# Fitting a helical minibinder to the loops of HipA

This site on the HipA protein posed a mixed chemical problem. Much of it consisted of loops, where exposed hydrophobic side chains lay beside backbone amides, hydroxyls and carboxylates. A binder had to cover the greasy parts without leaving polar groups stripped of water and short of a partner. All structures and binding effects here were computed rather than measured, so they may be mistaken.

Target sequence: MRKAYVSVNGIRAGILEELEGKKYQFTYLTDYQGAPVSLTMPLTNKIYDFDVFPPFFEGLLPEGIMLEALLRKYKIDKHDYFGQLIIVGQDVVGAVTIEEVI

Starting minibinder, 83 residues: PTRRARLLYRLIAIIDAAIRGESDLQEFERDFVRVARQMGSEAAAIEQLFYSRFGGAGDGFLSPAQYREALRALREDVRALLN

The two are predicted to dock like this:
């Protein structure tokens, strides 16, 4: 089971966790008061559960030719969405960034 | 038009589709952020426009009317970048 810190504007907001059965959980850090990571994950709940890869994070993944290049370069499975997110999520050009917890 | 202008027009089209009810909140956010991240050094600033217009939703839900108002405001923010 893999975990990643999710940051908004350089401030750690929460943890995305890959669970068994292709399930996911996002948990806001206890004292986080910044912008929500997603409009679909407001700060009104601390924990969000997903039976599929969460739509907001799916939107950060590469597509088409960019995806093909990433899969070939890093030799990862096209269905390893968490792995893809870790590779692209350290891109500092966006407000939301991802850092794997090892 | 320049690559920058084309991406800004794509953002406007995404906002317009949401205003017309052709996308839901998840689909709008996904599409907007995906295009904004292609804006290079401007990506964080454009995402901040997005958060500034919808950030108040962090403590509650926007009504349908408030949501459309925020979409219209964001559209104007993006249009201003074309100048």
């Amino acid at each position: 089971m893999r975990k990643a810190y999710v940051s908004v504007n350089g401030i750690r907001a929460g943890i995305l966790e890959e669970l068994e059965g292709k399930k996911y959980q996002f948990t806001y850090l206890t004292d986080y008061q910044g912008a929500p990571v997603s409009l679909t994950m407001p700060l009104t709940n601390k924990i969000y559960d997903f039976d599929v890869f969460p739509p907001f994070f799916e939107g950060l993944l590469p597509e088409g030719i960019m995806l093909e290049a990433l899969l070939r370069k890093y030799k990862i499975d096209k269905h390893d969405y968490f792995g893809q997110l870790i590779i692209v999520g350290q891109d500092v050009v966006g407000a939301v960034t991802i850092e794997e917890v090892i | 038009p320049t690559r920058r202008a084309r991406l800004l027009y794509r953002l406007i089209a995404i906002i317009d589709a949401a205003i017309r009810g052709e996308s839901d909140l998840q689909e709008f956010e996904r599409d907007f952020v995906r295009v904004a991240r292609q804006m290079g050094s401007e990506a964080a600033a454009i995402e901040q426009l997005f958060y500034s217009r919808f950030g108040g939703a962090g403590d509650g839900f926007l009504s349908p009317a408030q949501y459309r108002e925020a979409l219209r405001a964001l559209r104007e923010d993006v249009r201003a970048l074309l100048n």

At the start, the binder's helix 2 ran from HipA's Ser38–Thr40 loop across its Pro55–Glu63 stretch. Helix 3 reached from target Val93–Ala95 and Asn9 back to target Leu39.

## 1. Glu47Thr + Asp59Ser

The predicted effect of Glu47Thr + Asp59Ser was neutral, so the starting design stayed the running best. On helix 3, threonine still touched HipA's Ala95 but lost glutamate's hydrogen bond to that backbone and its packing against Gly94. Binder loop residue 59 gave up a marginal contact with target Thr44. New packing between binder Phe61 and target Pro42 may have compensated.

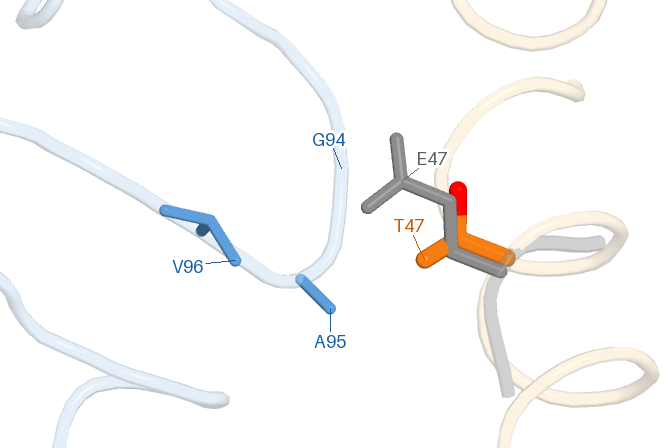
Glu47Thr, with the old side chain gray, the new one orange, and target Gly94, Ala95 and Val96 blue. Each close-up shows one of several predicted models, with close polar atoms joined by dashes; some don't hold up in repeat predictions, and the text doesn't count them.

## 2. Tyr51Met + Phe54Leu

Tyr51Met + Phe54Leu had a strongly positive predicted effect and became the running best. Tyrosine had contacted HipA's Val8, Ala35 and Ala95 and hydrogen-bonded to its Val37 backbone. Methionine instead lay against target Pro36 and Leu39, while leucine kept phenylalanine's Leu39 contact. Aliphatic groups on helix 3 may have fitted this loop better than rings, though neither mutation was tested alone.

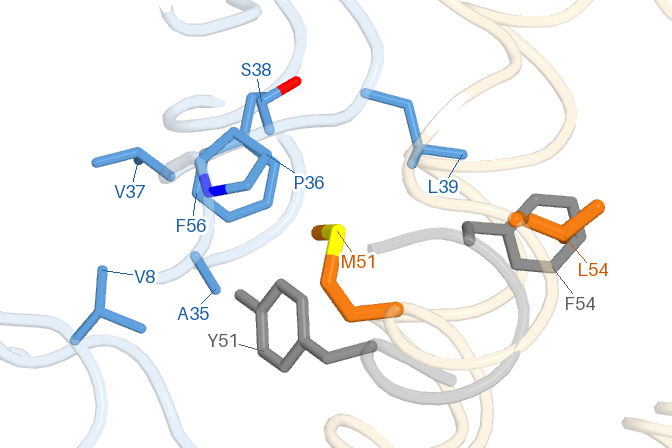
Tyr51Met + Phe54Leu beside target Val8, Ala35–Leu39 and Phe56.

## 3. Met51Trp + Gly58Tyr

For Met51Trp + Gly58Tyr, the prediction was strongly negative. Tryptophan kept the contacts with HipA's Pro36 and Leu39 and added Ser38. Tyrosine covered target Pro36, Leu39 and Pro42, where the loop glycine had hardly reached the surface. The added contacts did not explain the setback; crowding or lost loop flexibility might.

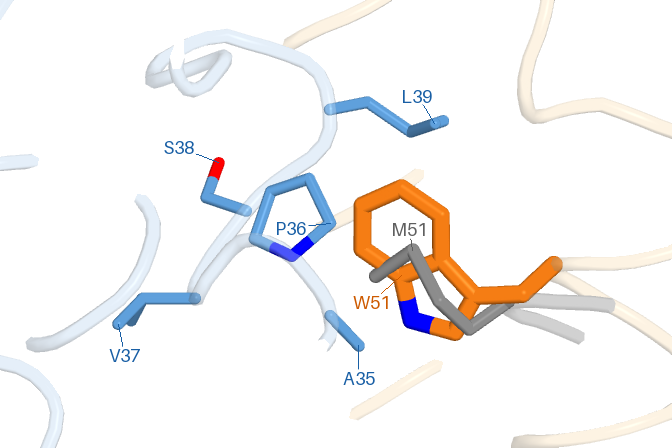
Met51Trp beside target Ala35–Leu39.

## 4. Glu47Leu + Gly58Leu

Glu47Leu + Gly58Leu produced a large negative predicted effect. No reliable binding arrangement emerged, leaving the new contacts unknown. Leucine's side chain could not reproduce glutamate's hydrogen bond to HipA's Ala95 backbone, but mutant 1 had tolerated that loss. Replacing binder Gly58, as in mutant 3, was another suspect.

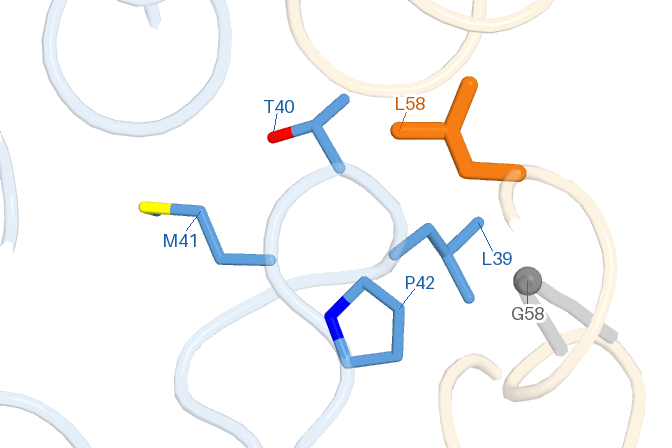
Gly58Leu with target Leu39–Pro42.

## 5. Glu29Lys

The charge reversal Glu29Lys was predicted to be strongly negative. From helix 2, glutamate had hydrogen-bonded to HipA's Ser38 and the Leu39 backbone while resting against Phe56. The lysine mutant could not be placed with confidence, probably because these target groups needed a hydrogen-bond acceptor and were offered a donor.

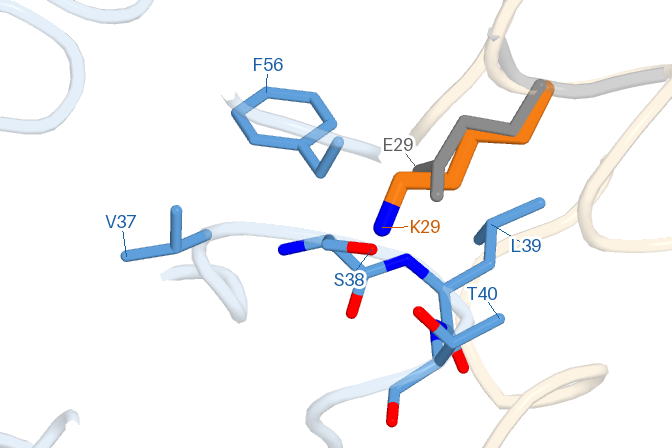
Glu29Lys, overlaid on the earlier design's pose, with target Ser38, Leu39, Thr40 and Phe56.

## 6. Val33Met + Met51Ile

Together, Val33Met + Met51Ile had a sharply negative predicted effect. Binder position 33, on helix 2, went from packing against HipA's Phe56 to grazing it. Isoleucine only brushed target Ala35 and Pro36 and lost methionine's contact with Leu39. Its shorter, branched side chain may have lacked the reach, although either mutation could have been responsible.

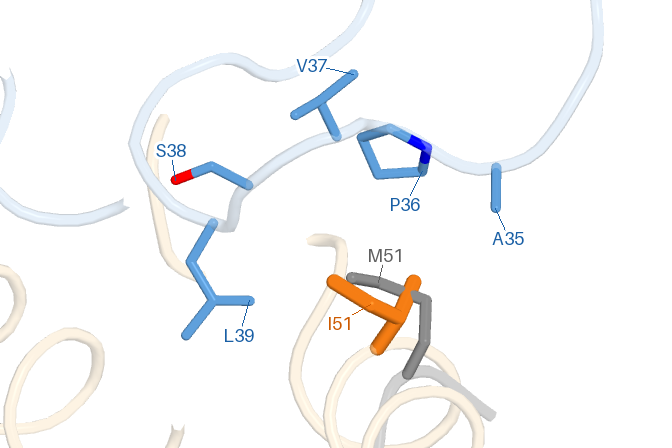
Met51Ile next to target Ala35–Leu39.

## 7. Ala44Tyr

With Ala44Tyr the predicted effect was positive, and this mutant became the running best. The helix 3 residue shifted its packing from HipA's Gly94 to Ala95. Elsewhere, binder Glu29 gained a hydrogen bond to target Thr40 and binder Arg34 a salt bridge to target Glu58, while binder Arg37 lost its bonds to the target backbone. The benefit may have come from this broader resettling.

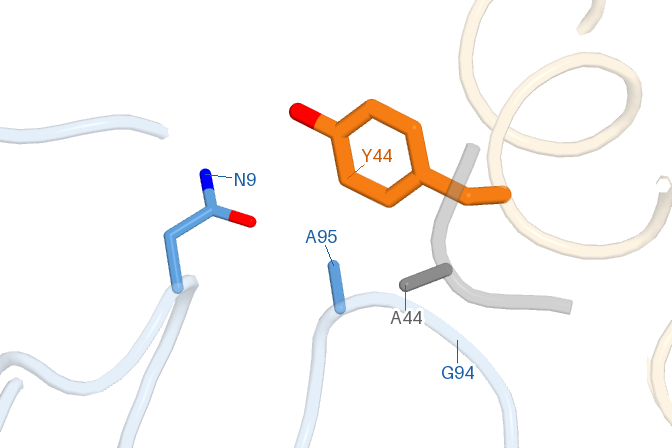
Ala44Tyr near target Asn9, Gly94 and Ala95.

## 8. Tyr44Leu

Tyr44Leu came out negative in the prediction. Leucine met HipA's Ala95 just as tyrosine had, and binder Leu25 regained a contact with target Leu39, so the contacts offered no clear reason for the decline.

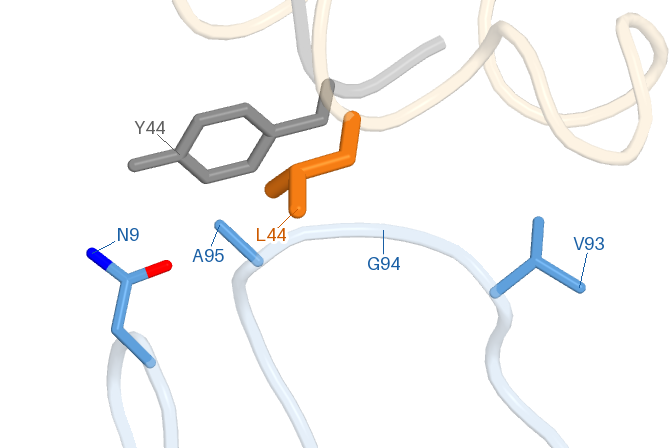
Tyr44Leu with target Asn9 and Val93–Ala95.

## 9. Leu25Phe

A strongly negative predicted effect followed Leu25Phe. Leucine, on helix 2, had rested against HipA's Thr40, whereas phenylalanine yielded no dependable model of the complex. The rigid, larger ring may not have fitted beside that loop.

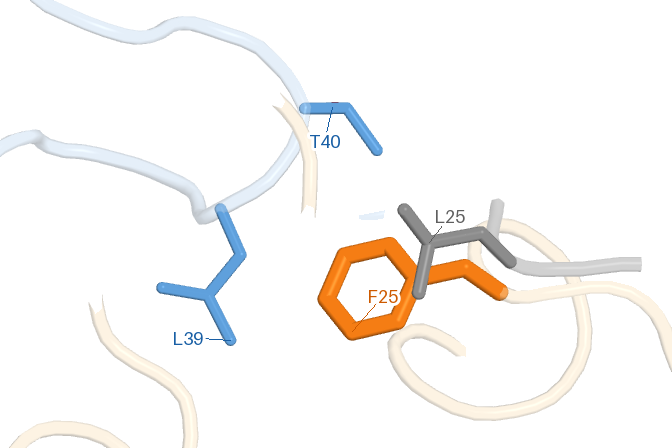
Leu25Phe beside target Leu39 and Thr40.

## 10. Gln26Met + Arg30Lys

The helix 2 pair Gln26Met + Arg30Lys had a negative predicted effect. Methionine preserved glutamine's contacts with HipA's Thr40 and Pro55. Lysine kept the salt bridge to target Glu58 but packed against Gly59 rather than Pro55 and Glu58. The polar contacts gained in mutant 7 also disappeared, which may have contributed.

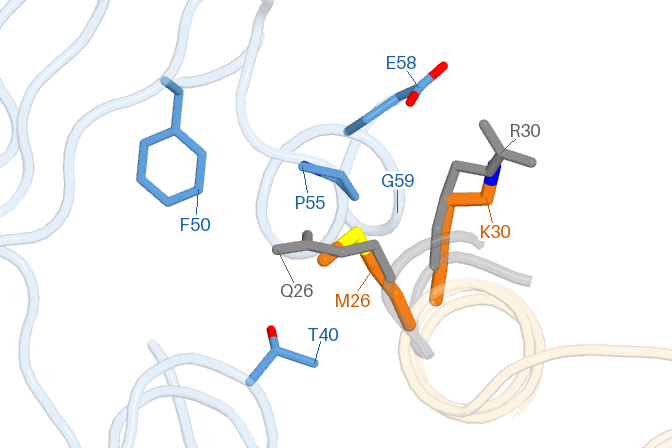
Gln26Met + Arg30Lys with target Thr40, Pro55, Glu58 and Gly59.

## 11. Arg37Phe

The predicted effect of Arg37Phe was strongly negative. Phenylalanine retained arginine's contact with HipA's Leu60 and added Val93 and Gly94. Arginine had bonded to nearby target backbone in earlier models, though not in the running best, so the ring may have covered carbonyls that preferred a donor or water.

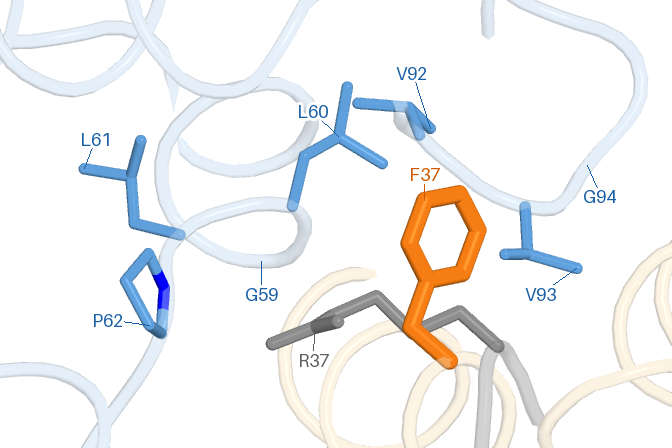
Arg37Phe among target Gly59–Pro62 and Val92–Gly94.

## 12. Glu29Gln + Ala43Phe

Glu29Gln + Ala43Phe drew a strongly negative prediction, with no trustworthy pose. Glutamine removed the charge from a group that had hydrogen-bonded along HipA's Ser38–Thr40, while phenylalanine added bulk where alanine had met target Val93. A need for the carboxylate would agree with mutant 5, but this pair could not establish it.

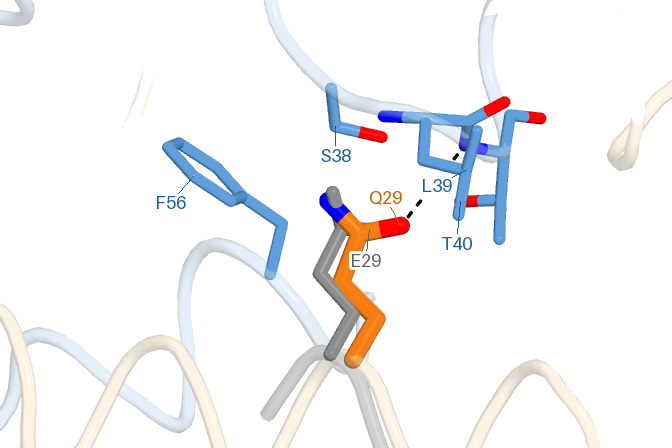
Glu29Gln with target Ser38–Thr40 and Phe56.

## 13. Arg37Met + Gly40Val

For Arg37Met + Gly40Val, the predicted effect was negative. Methionine kept the contact with HipA's Leu60 and added Gly94, while the loop valine, like glycine, only skimmed target Val93. As in mutant 11, nonpolar packing seemed a poor substitute for arginine, although losing the glycine could also have mattered.

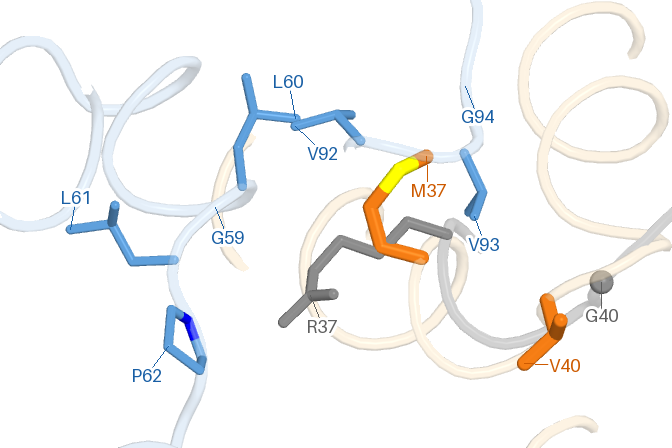
Arg37Met + Gly40Val near target Leu60, Val93 and Gly94.

## 14. Phe50Met

Phe50Met gave a positive predicted effect and was carried forward. Both side chains packed against HipA's Leu39 from helix 3, but now binder Leu25 also reached that leucine and binder Arg37 touched target Val93. Flexible methionine may have let the helices settle more comfortably.

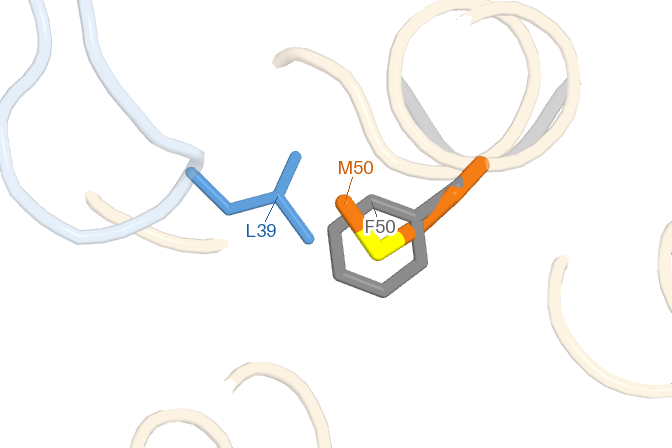
The binder's Phe50Met beside target Leu39.

## 15. Gly55Met

Gly55Met was essentially neutral in the prediction and was not retained. This binder loop position made only glancing contact with HipA's Leu39 before and after, consistent with the lack of change.

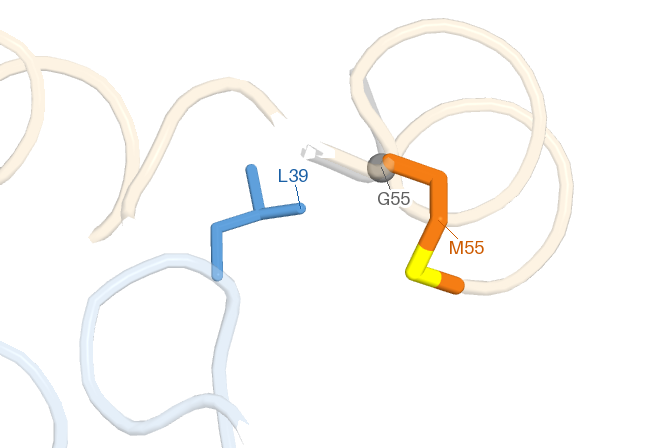
Gly55Met near target Leu39.

## 16. Tyr44Val

Tyr44Val also had a neutral predicted effect, leaving the running best unchanged. Tyrosine had by now hydrogen-bonded to HipA's Asn9 and contacted Gly94 and Ala95; valine touched only Gly94. New hydrogen bonds from binder Arg34 and Arg37 to the target backbone may have offset the loss.

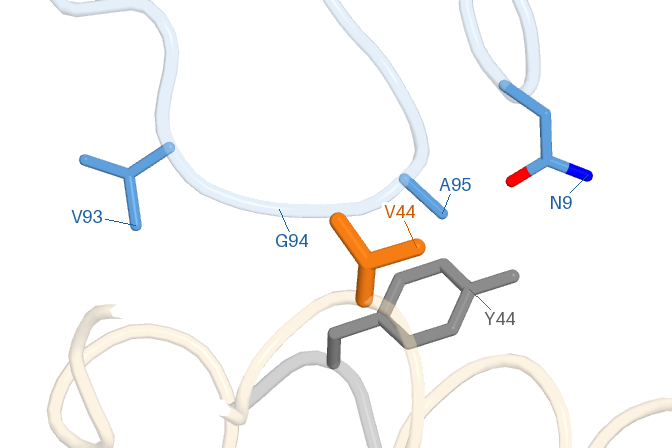
Tyr44Val with target Asn9 and Val93–Ala95.

## 17. Gly40Met + Asp59Phe

The loop mutations Gly40Met + Asp59Phe had a large negative predicted effect. Binder position 40 stayed at the fringe of HipA's Val93. Aspartate had contacted target Pro42 and hydrogen-bonded to Thr44, whereas phenylalanine merely grazed Leu39. Losing that polar attachment was a plausible cause, as was replacing the glycine.

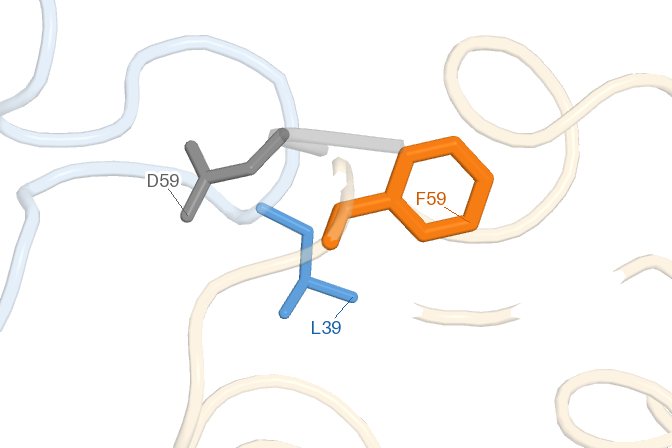
Asp59Phe near target Leu39, with the old binder superimposed on the new pose.

## 18. Tyr44Ala + Gly55Met

Tyr44Ala + Gly55Met was predicted to be positive and became the running best. Alanine gave up the bond to HipA's Asn9 but still met Gly94 and Ala95, now joined there by binder Glu47, and binder Arg37 bonded to the target's Val93 backbone. Methionine only brushed target Pro36 and Leu39.

Since Gly55Met alone had been neutral, restoring alanine apparently helped in this setting. Tyrosine had been preferred in mutant 7, suggesting that the choice depended on the rest of the binder.

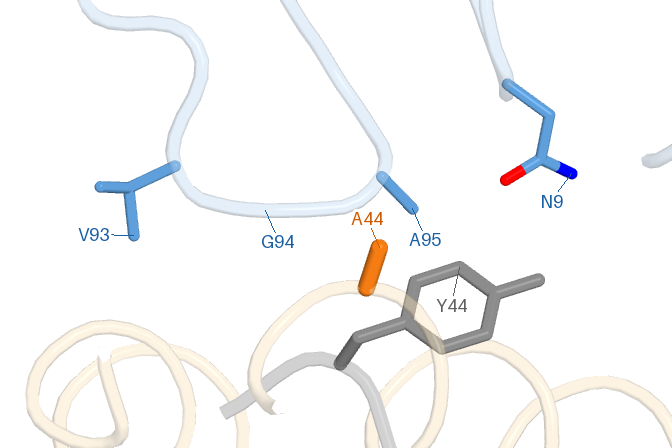
Tyr44Ala beside target Asn9 and Val93–Ala95.

## 19. Ala43Leu + Glu47Ala

The prediction for Ala43Leu + Glu47Ala was strongly negative. Leucine packed against HipA's Gly94, which alanine had only skirted, but shortening binder Glu47 removed its packing and its bond to the target's Ala95 backbone. Binder Arg37 also lost hold of target Val93. Because mutant 1 had tolerated threonine at position 47, bulk at position 43 may have shared the blame.

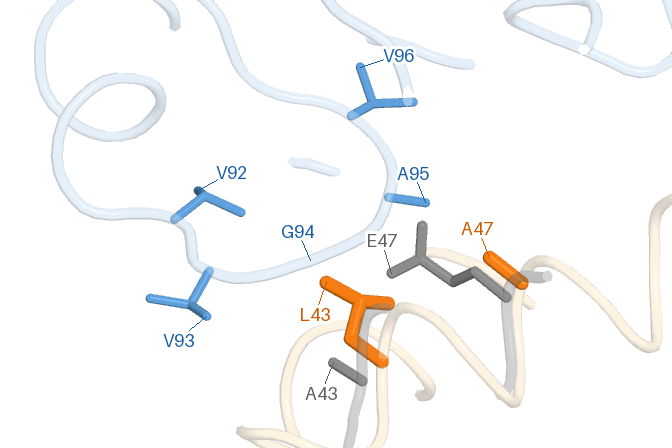
Ala43Leu + Glu47Ala along target Val92–Val96.

## The best design and what HipA favored

Mutant 18 was the best overall, with far better predicted binding than the start. It carried Phe50Met + Tyr51Met + Phe54Leu + Gly55Met.

Final sequence: PTRRARLLYRLIAIIDAAIRGESDLQEFERDFVRVARQMGSEAAAIEQLMMSRLMGAGDGFLSPAQYREALRALREDVRALLN

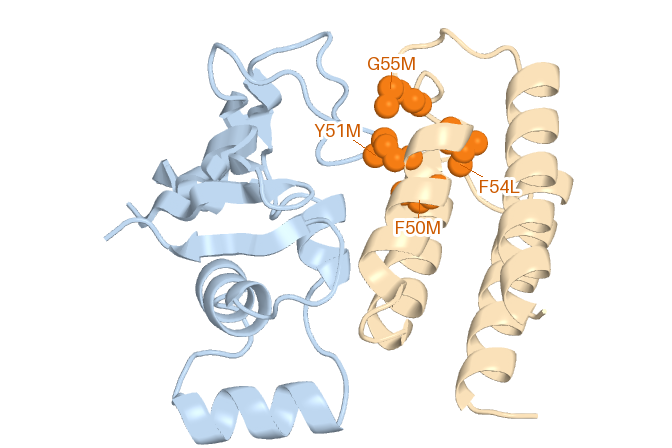
The final complex, with HipA pale blue, the binder pale orange, and side chains differing from the start as orange spheres.

The predictions favored aliphatic side chains around HipA's Leu39, supplied by binder Leu25, Met50, Met51 and Leu54. They also favored polar partners for the target's exposed backbone: a carboxylate at binder position 29 and arginine at 37. In the final model, binder Glu47 bonded to target Ala95, binder Gln48 to target Asn9, and binder Arg34 paired with target Glu63, though none was mutated alone. Binder position 44 had no fixed preference.

The clearest things to avoid in the binder were lysine at 29 and phenylalanine at 25 or 37. Paired mutations also cast doubt on bulk at 43 and on replacing Gly40 or Gly58. Extra hydrophobic contact was not enough by itself: predicted binding was best when adaptable nonpolar groups covered the target's exposed leucine and the surrounding backbone kept its hydrogen-bond partners.